Residue replacements in a minibinder for a Eubacteriales DNA-packaging protein

The target is a DNA-packaging protein from Eubacteriales.

Target sequence: MIEQIKLSMRISHDKLDNDIDANINACLCDLSRVGVATAGKENDPLIVKSAEFYCKWQYNYDGSADRYERAYVALRDSLSLCGDYNAK

Starting binder sequence: SPEELKREAEIFERNARRVLKILLEEAENEPDPDLRDEAYESLREVAEELRALLEKAEDAVAPSGSADSQSYLELRILQDFEQ

Backbone model:
């Protein structure tokens, strides 16, 4: 997961890895807060995309934090409505 | 309740469209052609996943009408992607 997020943000070094990892964990906690099951889904394309949006939001990627916040919230809320992501 | 499931599917579709619009804008604004190609592939993958989830949600609400909703979302995404 972190390698895909670093690629999407054009980060080629490891100096931010601990901070990015903390933001990934914050994202997974927020997803869990709204009922999205994340355990074992670290390679799920929609969970990975959620974390990408979340990190781009937190780091104001390209000066577009507002856009990435909206993208994150929309994807998070979509996943919260899916039975596949809210285990039985 | 069938009414609650219908409302949830409509909210899902609205939110899914917003996500796909933002991904399309990201790809269209990427100046590096190799990264732009990767952004379009990511868009296609996400669109396929969201379409499959929307199809399941609409089948739960109205199995007889699900094909029209699936076609609409897929056509709108493919039309935007091809531009």
């Amino acid at each position: 997961m972190i390698e895909q997020i670093k690629l999407s943000m054009r980060i080629s070094h490891d100096k931010l890895d601990n901070d990015i990892d903390a933001n990934i964990n914050a994202c997974l906690c927020d997803l869990s807060r709204v009922g999205v099951a994340t355990a074992g889904k670290e390679n799920d394309p929609l969970i990975v995309k959620s974390a990408e949006f979340y990190c781009k939001w937190q780091y104001n990627y390209d000066g577009s934090a507002d856009r990435y916040e909206r993208a994150y919230v929309a994807l998070r809320d979509s996943l919260s409505l899916c039975g596949d992501y809210n285990a039985k | 309740s069938p009414e609650e499931l219908k409302r949830e599917a409509e909210i899902f579709e609205r939110n899914a469209r917003r996500v796909l619009k933002i991904l399309l804008e990201e790809a269209e604004n990427e100046p590096d052609p190799d990264l732009r190609d990767e952004a379009y592939e990511s868009l296609r993958e996400v669109a396929e996943e969201l379409r499959a989830l929307l199809e399941k949600a609409e089948d739960a609400v109205a199995p007889s009408g699900s094909a029209d909703s699936q076609s609409y979302l897929e056509l709108r995404i493919l039309q935007d992607f091809e531009q």

All structures and effects on binding described here are computed predictions, not laboratory measurements.

Q: What happens when the starting binder takes N to T at position 15 and E to L at position 26?

A: The mutant ranks far worse, so the starting design remains the current lead. Binder N15 rests against target A74, while binder E26 forms a salt bridge with target K56 and a hydrogen bond with target Y68. Leucine can make neither bond, a plausible cost, but the mutant cannot be placed reliably on the target.

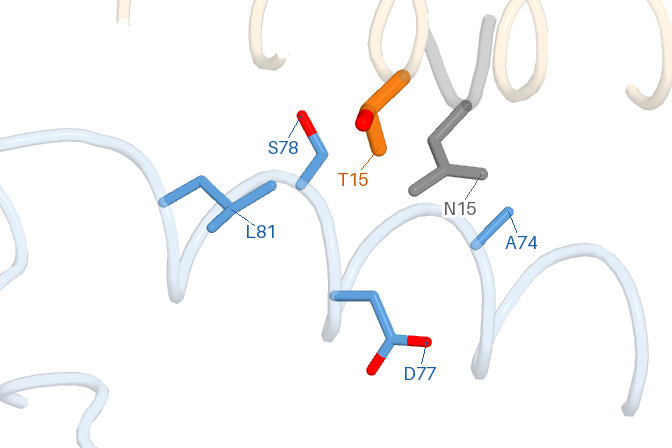
N to T at position 15 near target A74, D77, S78 and L81, with the old side chain gray, the new one orange and target residues blue. The close-ups each come from a single predicted structure, whose polar contacts are dashed; the description keeps to bonds found in a majority of the models.

Q: What about I to V at position 22 with L to R at position 35?

A: This pair ranks better and becomes the current lead. The smaller valine keeps isoleucine's contacts with target R67 and A71 and adds F53 and Y68, suggesting a closer fit. Binder R35 lies against target R10, as leucine does, and gains a hydrogen bond to the backbone of target L7, which may offset bringing two positive charges together.

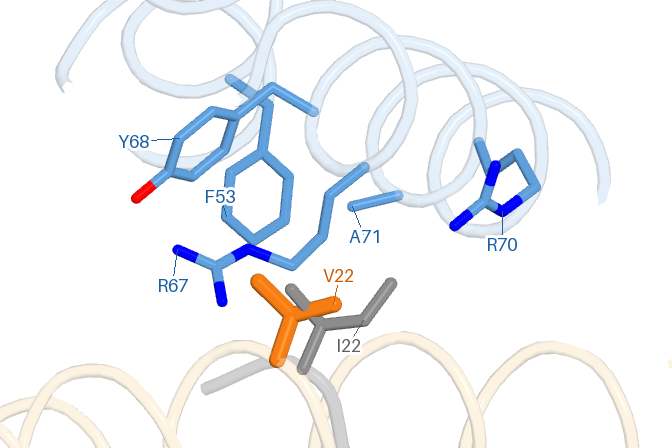
I to V at position 22, among target F53, R67, Y68 and A71.

Q: How do E to R at position 38 and A to M at position 57 fare?

A: They rank better, and both are carried forward. Position 38 has no stable contact with the target before or after, while the longer methionine just grazes target L81 and C82. Such light contact does little to explain the gain.

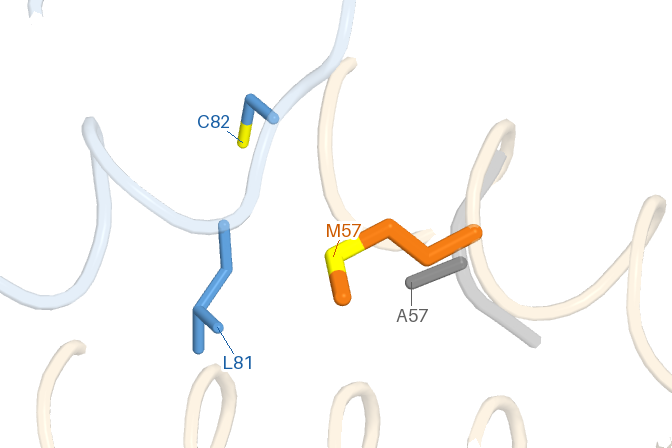
A to M at position 57, beside target L81 and C82.

Q: What comes of A to E at position 16 and R to G at position 35?

A: The result ranks worse and is dropped. Position 16 only brushes target S78 either way. In the current lead, binder R35 leans on target R10 and hydrogen bonds to the backbone of both L7 and S8. Glycine gives all this up and may also loosen the helix.

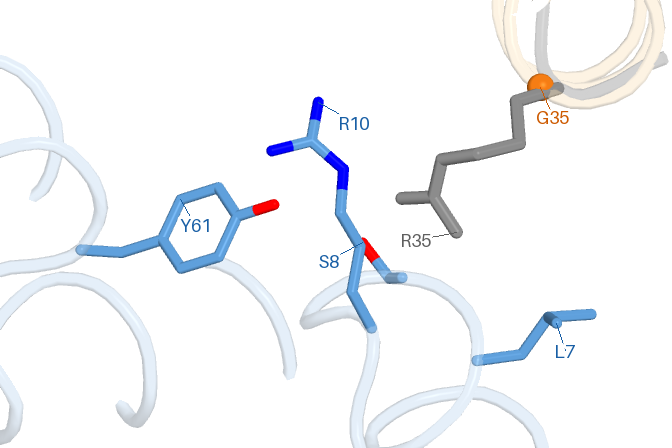
R to G at position 35, with target L7, S8, R10 and Y61.

Q: And E to A at position 45 with E to L at position 49?

A: The ranking is about the same, so the current lead stays. Binder A45 loses glutamate's contact with target P45, while binder L49 still meets target P45 and L46. Neither negative charge seems essential beside these nonpolar residues.

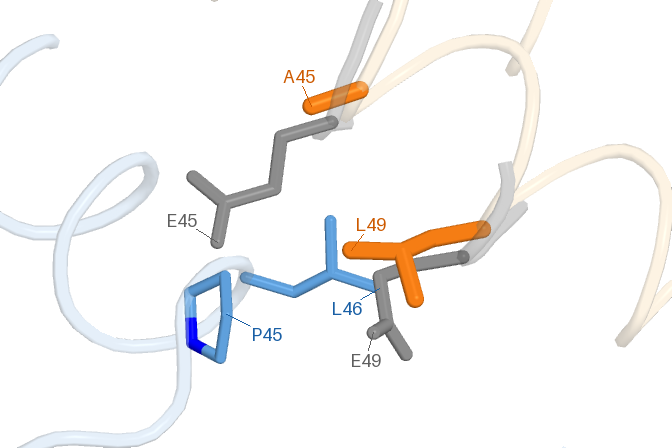
E to L at position 49 and E to A at position 45, by target P45 and L46.

Q: What do F to L at position 12 and K to R at position 56 do?

A: Together they rank worse and are set aside. Binder F12 covers target S78 and C82, whereas leucine reaches only S78. Since arginine preserves the salt bridge to target D84, the missing ring is the likelier cause.

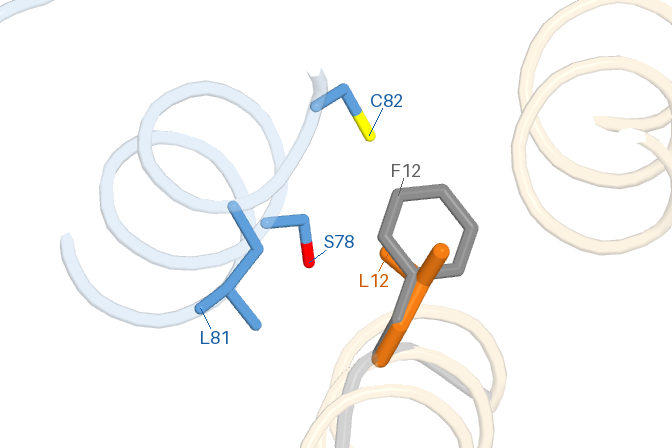
F to L at position 12, near target S78, L81 and C82.

Q: How about S to M at position 42 and K to E at position 56?

A: This mutant ranks far worse and is discarded. In the current lead, binder S42 hydrogen bonds to target K49, and binder K56 pairs with target D84. Methionine would probably lose the bond and glutamate would repel the aspartate, though there is no dependable model of this complex to check.

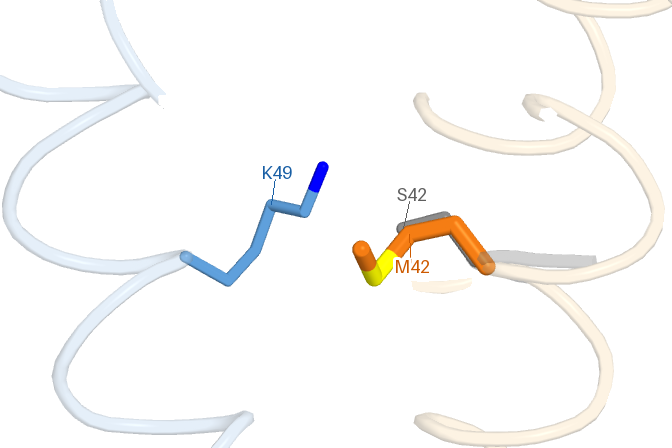
S to M at position 42, beside target K49.

Q: What follows from E to F at position 8 and E to A at position 30?

A: The design ranks far worse, and neither replacement is kept. Position 8 still touches target L81, but alanine removes the salt bridge between binder E30 and target R10. Binder R35 also loses its hydrogen bonds to target L7 and S8, so E30 may help hold this positively charged corner together.

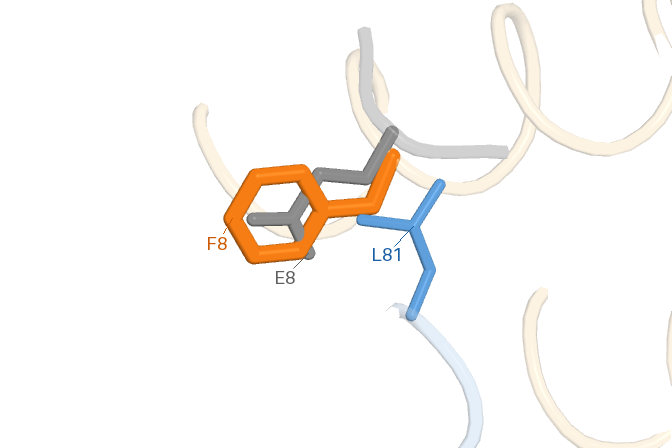
E to F at position 8, next to target L81.

Q: Where does F to Y at position 12 with L to M at position 23 land?

A: It ranks worse, leaving the current lead in place. Tyrosine keeps the contacts with target S78 and C82, while methionine keeps target K49 but loses F53. The binder's second helix also loses the S42 hydrogen bond and V46 contact with target K49, and binder E49 leaves target P45, hinting that the packing has shifted.

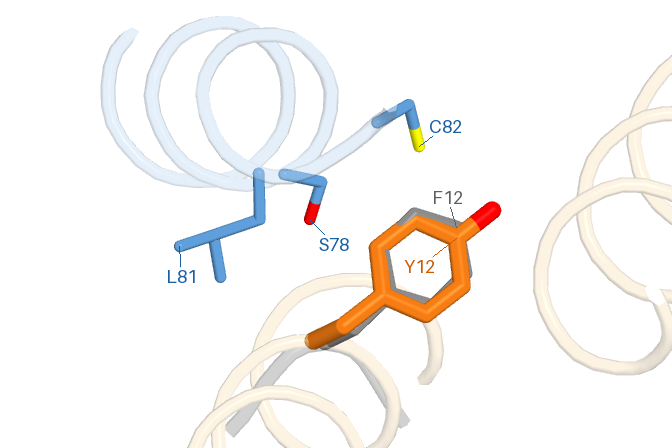
F to Y at position 12, near target S78, L81 and C82.

Q: What about R to K at position 18 and E to Y at position 26?

A: The pair ranks far worse and is dropped. The binder sits differently, with position 18 no longer on target A74. Binder Y26 leaves target K56 and Y68 for C82, D84 and Y85, hydrogen bonding to D84. Losing glutamate's bonds may be what lets the binder move.

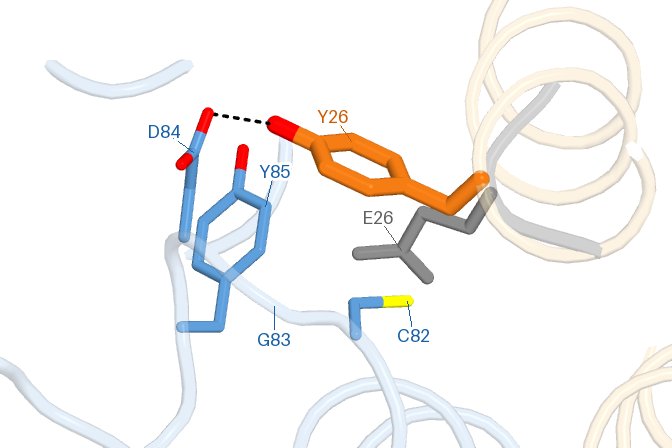
E to Y at position 26 by target C82, D84 and Y85, with the old binder overlaid on the new pose.

Q: How does the binder take I to V at position 11 and L to F at position 53?

A: It ranks far worse, so the current lead stands. Valine still touches target L81, and phenylalanine keeps leucine's contacts with target C82, D84 and Y85 while adding L46. The contacts do not explain the drop, although the ring may be too bulky.

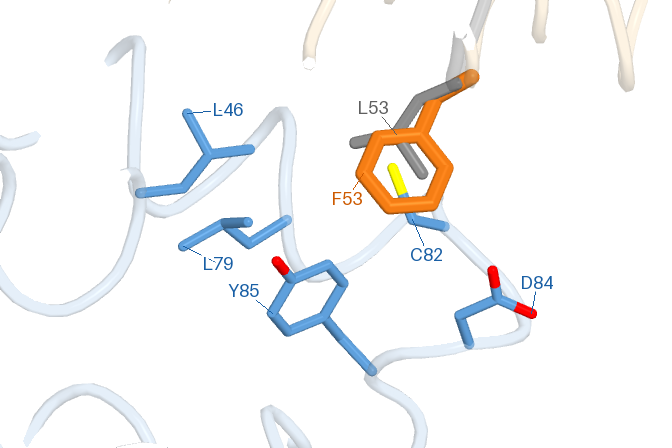
L to F at position 53, among target L46, C82, D84 and Y85.

Q: What is the effect of E to K at position 25 and R to Y at position 35?

A: The mutant ranks about level and is not adopted. Position 25 trades a salt bridge with target R67 for a glancing touch. Binder Y35 stays against target R10 without arginine's hydrogen bonds to L7 and S8. Those bonds may be dispensable when another large side chain with a polar tip covers R10.

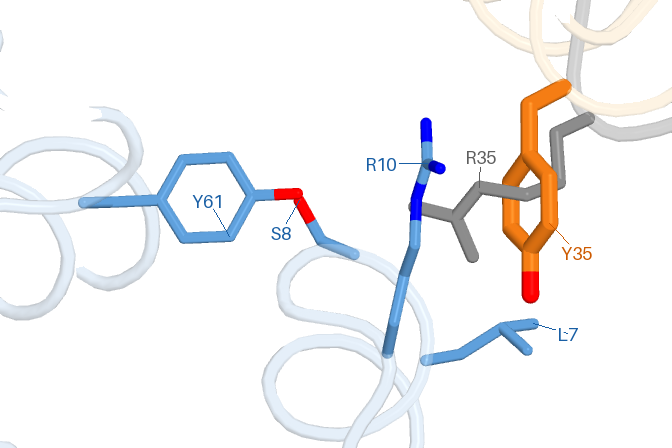
R to Y at position 35, with target L7, S8, R10 and Y61.

Q: And E to A at position 8 with V to S at position 22?

A: This ranks far worse and is rejected. Binder E8 normally touches target L81, and binder V22 nestles among target F53, R67, Y68 and A71. A small polar serine probably suits that largely nonpolar site poorly, but the mutant's placement is too uncertain to show its contacts.

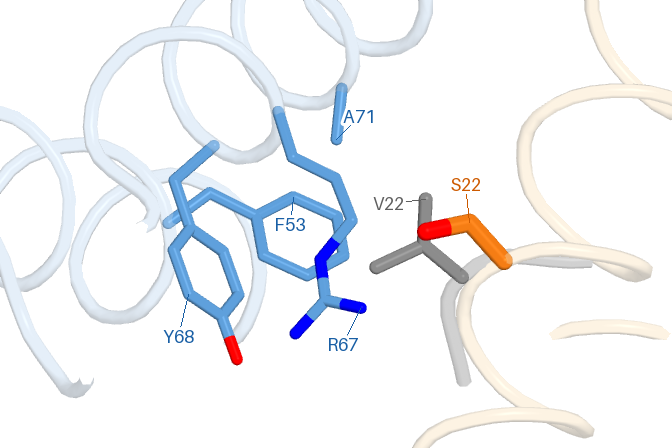
V to S at position 22 among target F53, R67, Y68 and A71, with the mutant overlaid on the earlier pose.

Q: What happens with F to Q at position 12 and E to N at position 26?

A: The mutant ranks far worse and is not kept. In a rearranged complex, binder Q12 leaves target S78 and C82 to hydrogen bond with K49. Binder N26 leaves target K56 and Y68 and bonds to the backbone of G83 and D84. The ring, the charge or both may help set the original orientation.

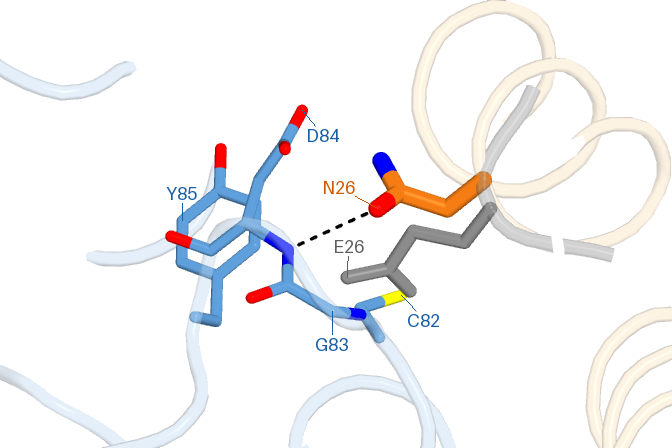
E to N at position 26 by target C82, G83 and D84, with the old binder overlaid on the new pose.

Q: What about F to K at position 12 and E to K at position 26?

A: These rank far worse, and the current lead is unchanged. The binder again shifts, putting its K12 near the like charge of target K56. Binder K26 forms a salt bridge with target D84. At its original site it would face target K56, so repulsion may contribute to the move.

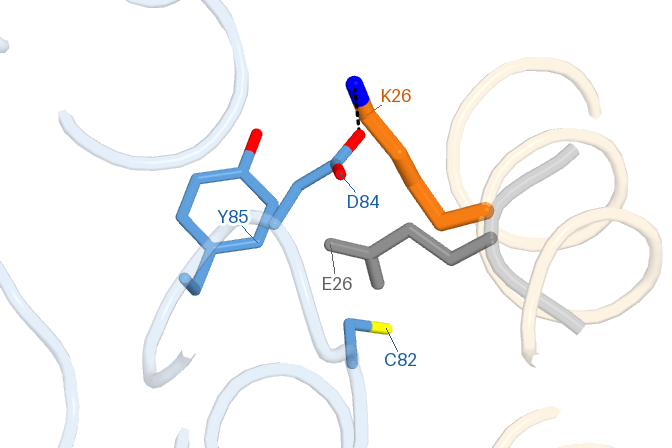
E to K at position 26 by target C82, D84 and Y85, with the old binder overlaid on the new pose.

Q: How do N to L at position 15 and E to A at position 49 compare with the current lead?

A: They rank better, and this mutant takes over. Where binder N15 meets only target A74, leucine also reaches D77 and S78. Binder A49 keeps target L46 but loses P45, and binder V22 loses target Y68. Leucine's broader coverage and preference for helices could explain the gain, though neither replacement is tested alone.

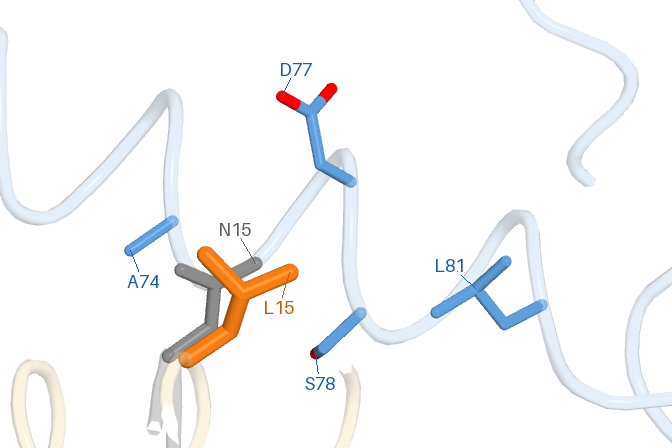
N to L at position 15, near target A74, D77, S78 and L81.

Q: What do N to E at position 29 and I to L at position 77 do?

A: The ranking hardly moves, and neither is retained. Binder E29 gains a salt bridge with target R67 where asparagine has no lasting contact, while binder position 77 stays off the interface. Competition from water may leave the new bridge worth little.

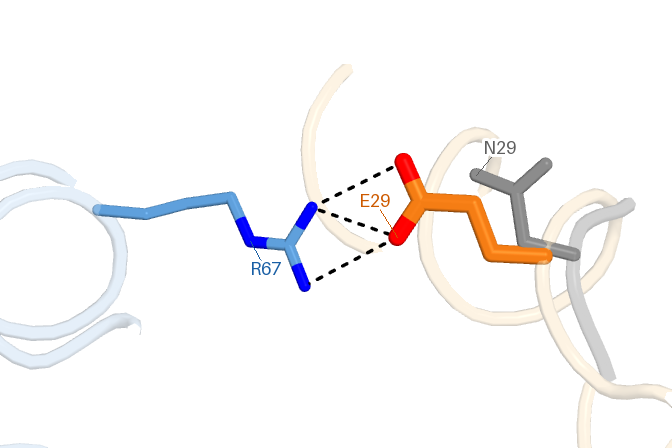
N to E at position 29, beside target R67.

Q: What if N to E at position 29 comes with I to R at position 11?

A: This too ranks about the same and is left behind. Binder E29 again pairs with target R67, and binder R11 keeps the contact with target L81 while bridging to D77. Extra salt bridges do not necessarily strengthen predicted binding.

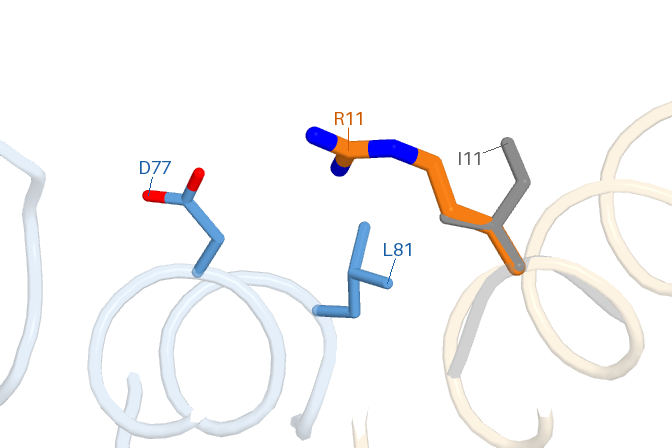
I to R at position 11, with target D77 and L81.

Q: How do P to A at position 2 and R to A at position 36 fare?

A: The mutant ranks worse, so the current lead holds. Neither position has a stable target contact before or after, so the contacts offer no explanation.

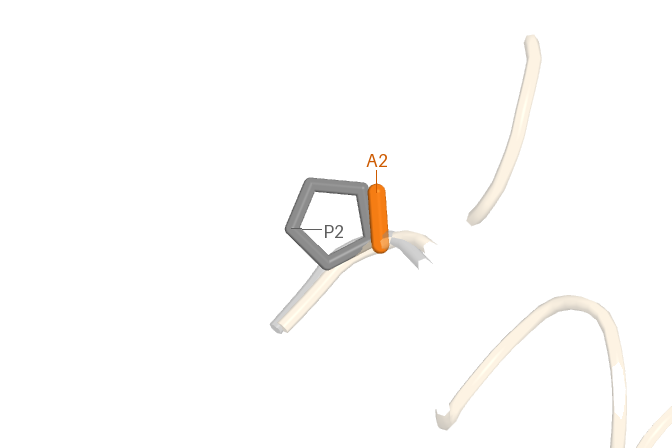
P to A at position 2, with no target residue close enough to draw.

The best design overall ranks far better than the start and has a confidently predicted interface. It carries N to L at position 15, I to V at position 22, L to R at position 35, E to R at position 38, E to A at position 49 and A to M at position 57.

Final binder sequence: SPEELKREAEIFERLARRVLKVLLEEAENEPDPDRRDRAYESLREVAEALRALLEKMEDAVAPSGSADSQSYLELRILQDFEQ

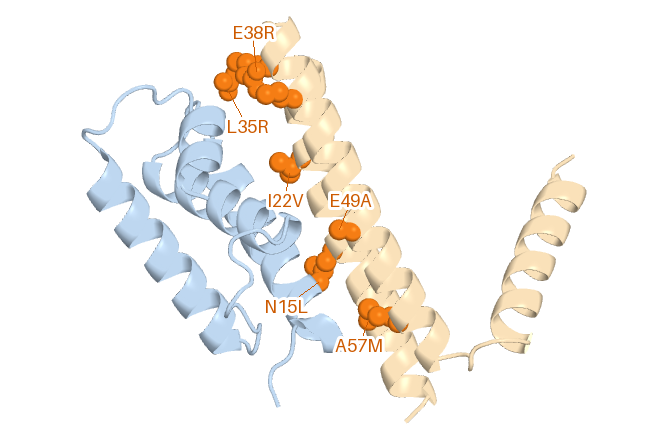
The final complex, with the target pale blue, the binder pale orange and side chains that differ from the start as orange spheres.

Since the replacements come in pairs, lessons about single positions are inferences. The predictions favor a nonpolar face on the binder's first helix: F12 on target S78 and C82, L15 across target A74, D77 and S78, V19 and L23 against target F53, and a compact V22 by target R67 and A71. On the second helix, binder V46, A49 and L50 cover target L46, and binder L53 meets target C82, D84 and Y85.

Around that core, they favor keeping matched polar partners: binder E26 with target K56 and Y68, binder E30 with target R10, binder S42 with target K49, and a positive residue at binder position 56 with target D84. Binder position 35 appears to suit arginine, or perhaps tyrosine, against target R10.

The predictions give little reward for extra salt bridges to target R67 or D77. They disfavor binders that replace F12 or E26, lose the charge at position 30, reverse it at 56, or carry serine at 22, glycine at 35, methionine at 23 or 42, or phenylalanine at 53.